Client: Which surface of the target does the binder cover? The target is a tRNA-specific adenosine deaminase from Pseudomonadota, and the binder is a nanobody.

Target sequence: MSCAFSEARAAMERGEVPVGAVIVRNGKILSFAGNQTLGDRDPTSHAEILAIRRACSAENSERLTGCDLYVTLEPCAMCAAAISFARLRRLYFAAPDPKGGAVEHGARFFSQPTCHHAPEIYGGIRALEAAEMLTSFFLSRR

Starting nanobody: QVQLQESGGGLVQAGGSLRLSCAASGSIISNNATGWYRQAPGKQREFVAISAYKQARYAGSVKGRFTISRDNAKNTVYLQMNSLEPEDTAVYYCNVLTVFDEYWGQGTQVTVSA

Folding the sequences together gives this model.
Amino acid sequence: MSCAFSEARAAMERGEVPVGAVIVRNGKILSFAGNQTLGDRDPTSHAEILAIRRACSAENSERLTGCDLYVTLEPCAMCAAAISFARLRRLYFAAPDPKGGAVEHGARFFSQPTCHHAPEIYGGIRALEAAEMLTSFFLSRR
Amino acid sequence: QVQLQESGGGLVQAGGSLRLSCAASGSIISNNATGWYRQAPGKQREFVAISAYKQARYAGSVKGRFTISRDNAKNTVYLQMNSLEPEDTAVYYCNVLTVFDEYWGQGTQVTVSA
Repeated sequence: MSCAFSEARAAMERGEVPVGAVIVRNGKILSFAGNQTLGDRDPTSHAEILAIRRACSAENSERLTGCDLYVTLEPCAMCAAAISFARLRRLYFAAPDPKGGAVEHGARFFSQPTCHHAPEIYGGIRALEAAEMLTSFFLSRR
Repeated sequence: QVQLQESGGGLVQAGGSLRLSCAASGSIISNNATGWYRQAPGKQREFVAISAYKQARYAGSVKGRFTISRDNAKNTVYLQMNSLEPEDTAVYYCNVLTVFDEYWGQGTQVTVSA
């Protein structure tokens, strides 16, 4: 999770929503990313999407079996679907997102009958630290 | 306990080059993210570069001039700094980010004269 928080801080310094993601296999970091929707001018450039794309490119595969994703915020429905398509083994997330998340809230994507692959899910990892970063970011943007 | 030691800093004229090294006391470089940060007098520490596996990212102010690299056999991270400017004057710190932990070096001074 430490690398994911570093990417979240970097995103905040760029004026992006402070969300960071890291993909790991067997203790090795394969990719890292922060949110870049504003920088890329692309509404799909979430930290999770970028990390998945980068890890797949590095491994020359459309699948990341045996890999774990660490992300600082509960994934939205788009990112939950990408996690499923990539066949990720585990999802670790820090802050819950009652308004935009799709894992424990909203769509609950991995519980749906049309979801063909779900990771093991672990939320709440350093949740207070992640929530404080997000709160600070949005307050500074009012 | 992992320790990081930077070296290779010094005084250089504008337009010159330096190569910083960061040696780790443990075998921690190959599987993790490694980075460089800098702090000029009276300023906050700022990001310079980070890399892991096949990916690297740079601060906009150094992109195209600085290159991060590593030698896994020597357990060492490098920062090649080209086309140095007086604004690059700072103490340069390396770090290693694992899944769980964050390690920092003690810093090496880089001074770029006009």

Consultant: It covers the target's N-terminal helix, the strand from K28 to F32, and the helix around A58. Numbering is sequential along each chain, with no antibody scheme, and all mutations are in the binder. Structures and outcomes alike are computed, not measured.

Client: How does N31W+S51L+Q55K look for binding?

Consultant: Very poor; predicted binding collapses. In the starting design, CDR1's N31 pairs backbones with target I29, while in CDR2, S51 grazes target F32 and Q55 hydrogen-bonds to its backbone. Bulkier residues may disturb this strand recognition, but the mutant has no reliable pose to inspect.

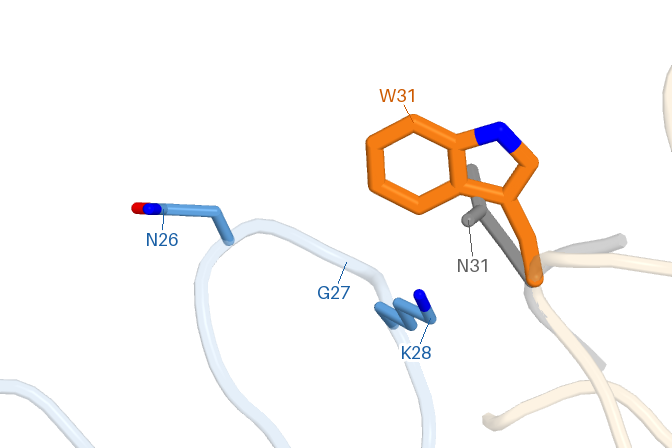
N31W beside target N26, G27 and K28, with the old side chain gray, the new one orange and target residues blue. The close-ups each come from a single predicted structure, whose polar contacts are dashed; the discussion ignores those that don't recur across predictions.

Client: State how S51W+Y53L+Q55L alters the interaction.

Consultant: The predicted interaction is greatly diminished, with no dependable pose. Binder Y53 lies against target K28, L30, A58 and E59, hydrogen-bonding to E59. Leucine side chains can replace neither that bond nor binder Q55's, though the large W51 could also be responsible.

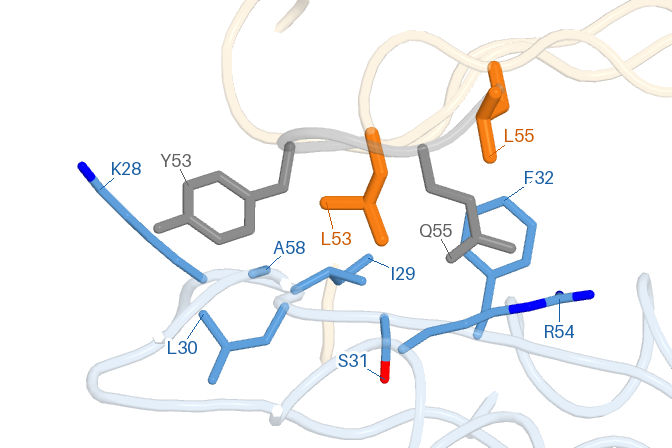
Y53L and Q55L near target K28 through F32, R54 and A58.

Client: Is I50V+Y53W+K54R likely to hurt?

Consultant: Yes, badly; the prediction finds no convincing placement. Binder I50 touches target F32, and binder K54 hydrogen-bonds to the target's A58 backbone. Each mutation keeps its chemical class, so exact shape may matter here.

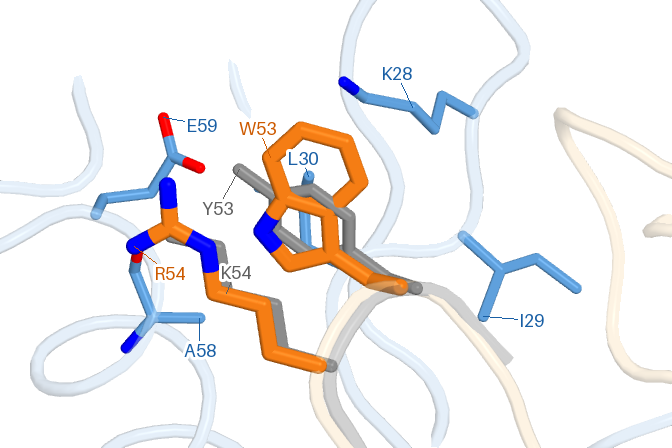
Y53W and K54R near target K28, I29, L30, A58 and E59.

Client: Tag A33N+F100Q: better, worse or tie.

Consultant: Much worse, as modelled, without a trustworthy pose. Binder A33 only brushes target C3 and I29, and CDR3's F100 brushes target S2. Such faint contacts don't explain the loss.

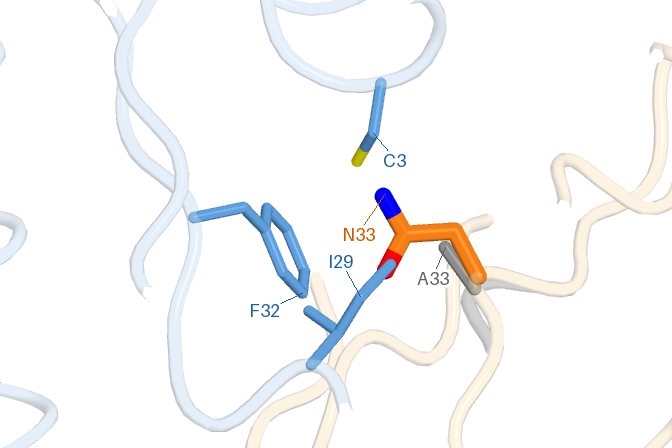
A33N, laid onto the earlier design's pose, near target C3, I29 and F32.

Client: L97R+E102D would impair recognition. True?

Consultant: True, predicted recognition is impaired. In CDR3, R97 keeps leucine's contact with target C3 and adds S6, while the shortened acid at 102 skims target S2 instead of R9. Arginine gains no salt bridge, so its charge may be poorly accommodated.

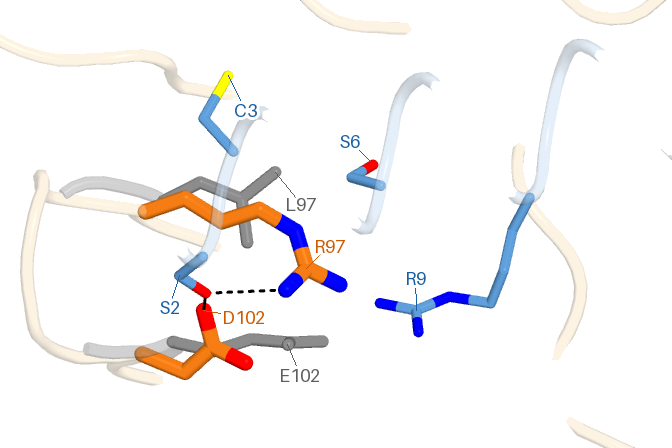
L97R and E102D near target S2, C3, S6 and R9.

Client: What is the binding outlook for A52R+V99I?

Consultant: Very poor; predicted binding deteriorates and the pose becomes uncertain. Binder A52 nestles against target I29 and F32. Binder V99 meets target V24 and Y70 and hydrogen-bonds, backbone to backbone, with M1 and S2. Either site may lack room for a larger residue.

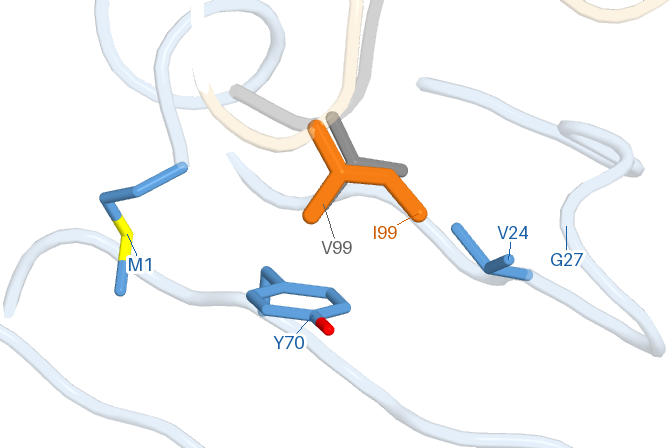
V99I among target M1, V24, G27 and Y70.

Client: How does A52Y+L97M alter the interaction?

Consultant: It is greatly diminished in the prediction, leaving no credible pose. Methionine resembles the leucine touching target C3, so I suspect tyrosine crowds the target strand at binder position 52, although neither mutation appears alone.

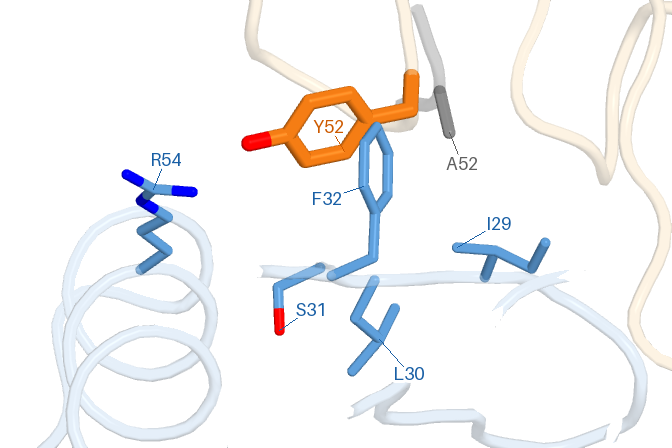
A52Y beside target I29 through F32 and R54.

Client: Does K54A+Q55N hurt?

Consultant: No, it is predicted to help, and it becomes the working design. Binder A54 gives up lysine's bond to target A58, but pairs backbones with target L30 and touches target S31 and R54. Binder N55 keeps the bond to the target's F32 backbone and also reaches target R54. Binder R57 gains contact with F32, while binder A52 leaves target I29. Shorter side chains plausibly let CDR2 settle along the strand.

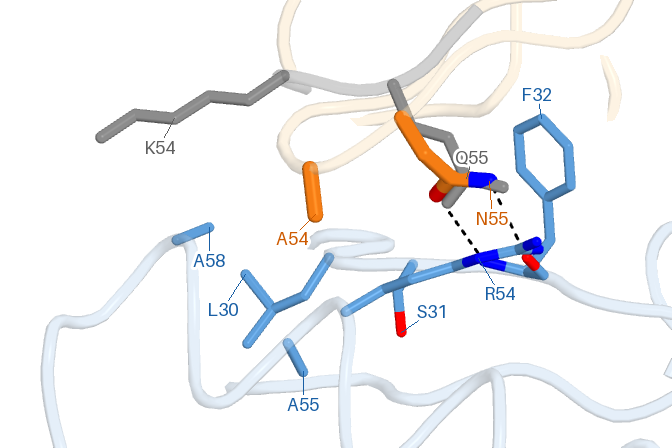
K54A and Q55N near target L30, S31, F32, R54, A55 and A58.

Client: Better, worse or tie for I50L+L97H+F100I?

Consultant: Better, by prediction, so these mutations join the working design. Binder L50 still meets target F32. Binder H97 retains target C3 and adds a hydrogen bond to target S2, while binder I100 makes no lasting contact. Binder A33 now rests against target I29, and binder V99 against target G27. A polar ring seems suited to the serine, but the credit is shared.

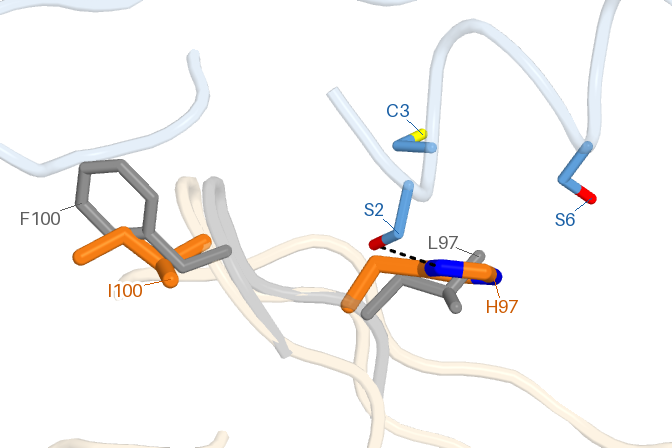
L97H and F100I near target S2, C3 and S6.

Client: H97F+V99F would impair recognition. True?

Consultant: True, and severely, in the prediction. Binder F97 touches target S2, C3 and S6 but loses the hydrogen bond to S2. Binder F99 keeps its backbone bond to target M1 and contact with G27, yet loses V24 and Y70. The ring apparently cannot sit where valine does, and binder R57's added contact with target E7 doesn't compensate.

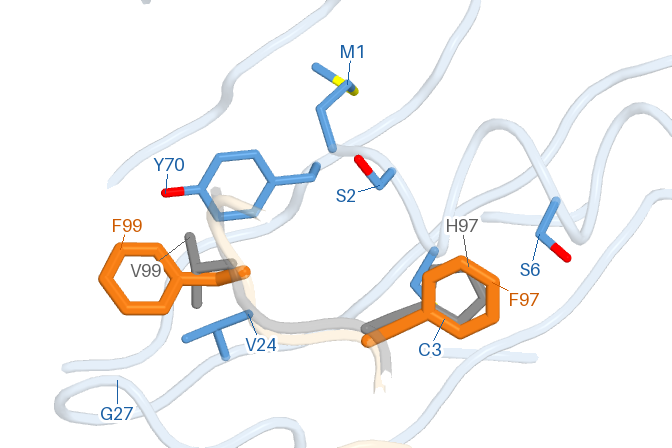
H97F and V99F near target M1, S2, C3, S6, V24, G27 and Y70.

Client: How does A33L+Y53P look?

Consultant: Very poor; predicted binding falls away, with no settled pose. In the working design, binder Y53 hydrogen-bonds to target E59 and pairs backbones with target L30. Proline lacks both the hydroxyl and a backbone NH, and leucine may overfill binder A33's place against target I29.

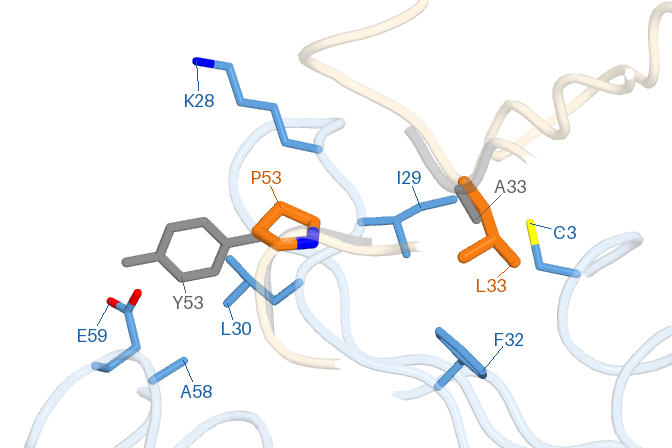
A33L and Y53P near target C3, K28, I29, L30, F32, A58 and E59.

Client: State what L50I+N55Q does to the interaction.

Consultant: The modelled interaction is greatly diminished. Both restored starting residues still touch target F32, and Q55 keeps the bond to its backbone, but loses target R54. Binder A54 loses its L30 bond and S31 contact on the target, and binder A52 replaces A33 against target I29. This suggests that alanine at 54 needs suitable neighbours to hold CDR2 against the strand.

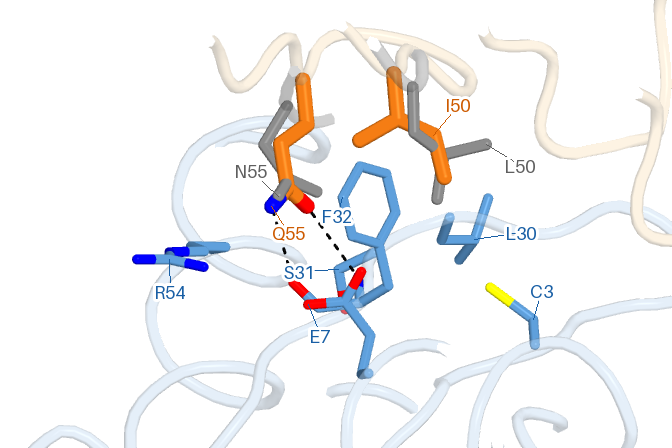
L50I and N55Q near target C3, E7, L30, S31, F32 and R54.

Client: Is N32D+T98K likely to hurt?

Consultant: No, it is expected to help, and both mutations enter the working design. Binder D32 loses asparagine's faint contacts with target G27 and I29, while binder K98 just grazes target S2 and I29, as threonine does. Binder H97 gains a hydrogen bond to the target's C3 backbone, and binder Y53 sits less closely against target E59. The new opposite charges might steady the loops, but direct contacts don't explain the gain.

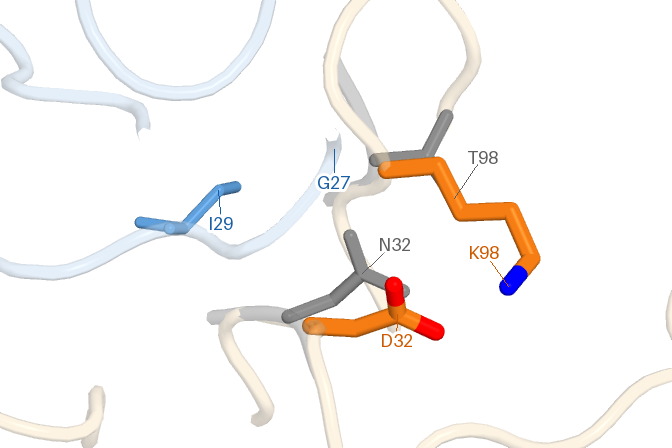
N32D and T98K near target G27 and I29.

Client: Tag A33Y+A54W.

Consultant: Far worse, as computed, with no reliable placement. These binder alanines lie tight against the target strand, A33 at I29 and A54 at L30 and S31. Large rings probably push the loops away.

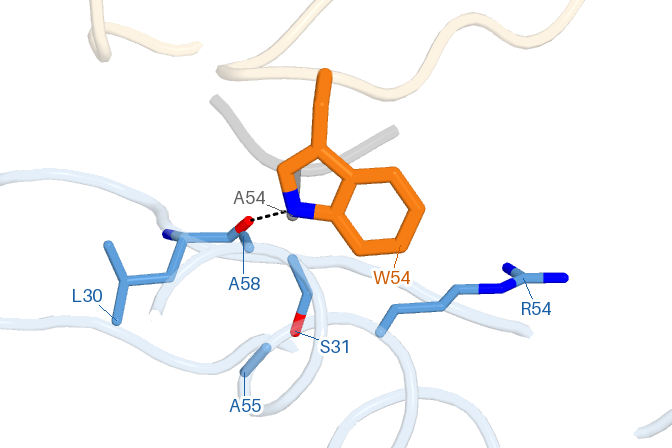
A54W beside target L30, S31, R54, A55 and A58.

Client: R57N+V99L would impair recognition. True?

Consultant: True; predicted recognition drops sharply and the pose is unresolved. Binder R57 leans on target F32 and forms a salt bridge with target E7, despite the like charge of target R14 nearby. Asparagine cannot make that bridge, and leucine may fit poorly between target V24, G27 and Y70. Either could be responsible.

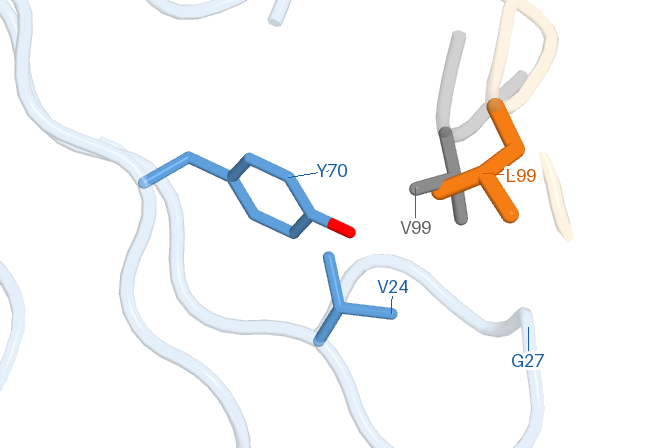
V99L among target V24, G27 and Y70.

Client: Which design comes out best overall?

Consultant: The working design with N32D+I50L+K54A+Q55N+L97H+T98K+F100I. Its predicted binding is far better than the start's, and its modelled interface is confident, including a hydrogen bond from framework Y37 to target S6.

Final nanobody: QVQLQESGGGLVQAGGSLRLSCAASGSIISNDATGWYRQAPGKQREFVALSAYANARYAGSVKGRFTISRDNAKNTVYLQMNSLEPEDTAVYYCNVHKVIDEYWGQGTQVTVSA

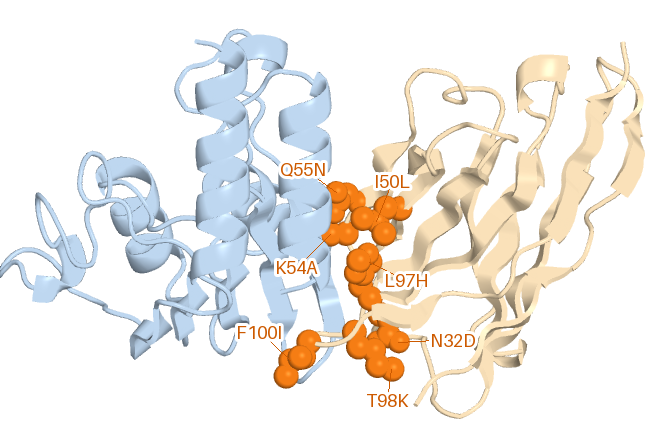
The whole final complex, target pale blue and binder pale orange, with side chains that differ from the start as orange spheres.

Client: What does this target want from a binder?

Consultant: The predictions favor a close fit along its exposed strand. Binder N31 and A54 pair backbones with target I29 and L30, with small alanines also at binder 33 and 52. Leucine at binder 50 covers target F32, a short amide at 55 bonds to that residue's backbone, and tyrosine at 53 spans target K28, L30 and A58 while bonding to E59.

Around the target's N-terminal helix, they favor arginine at binder 57 for E7, a hydrogen-bonding histidine at 97 for S2 and C3, and compact valine at 99 for M1, V24 and Y70. The D32 and K98 pair is favored for less clear reasons.

They disfavor mutants with bulky residues at binder 33, 52 or 54, anything larger than valine at 99, or replacements for Y53 or R57. Since every mutant combines mutations, these preferences are inferences rather than isolated effects.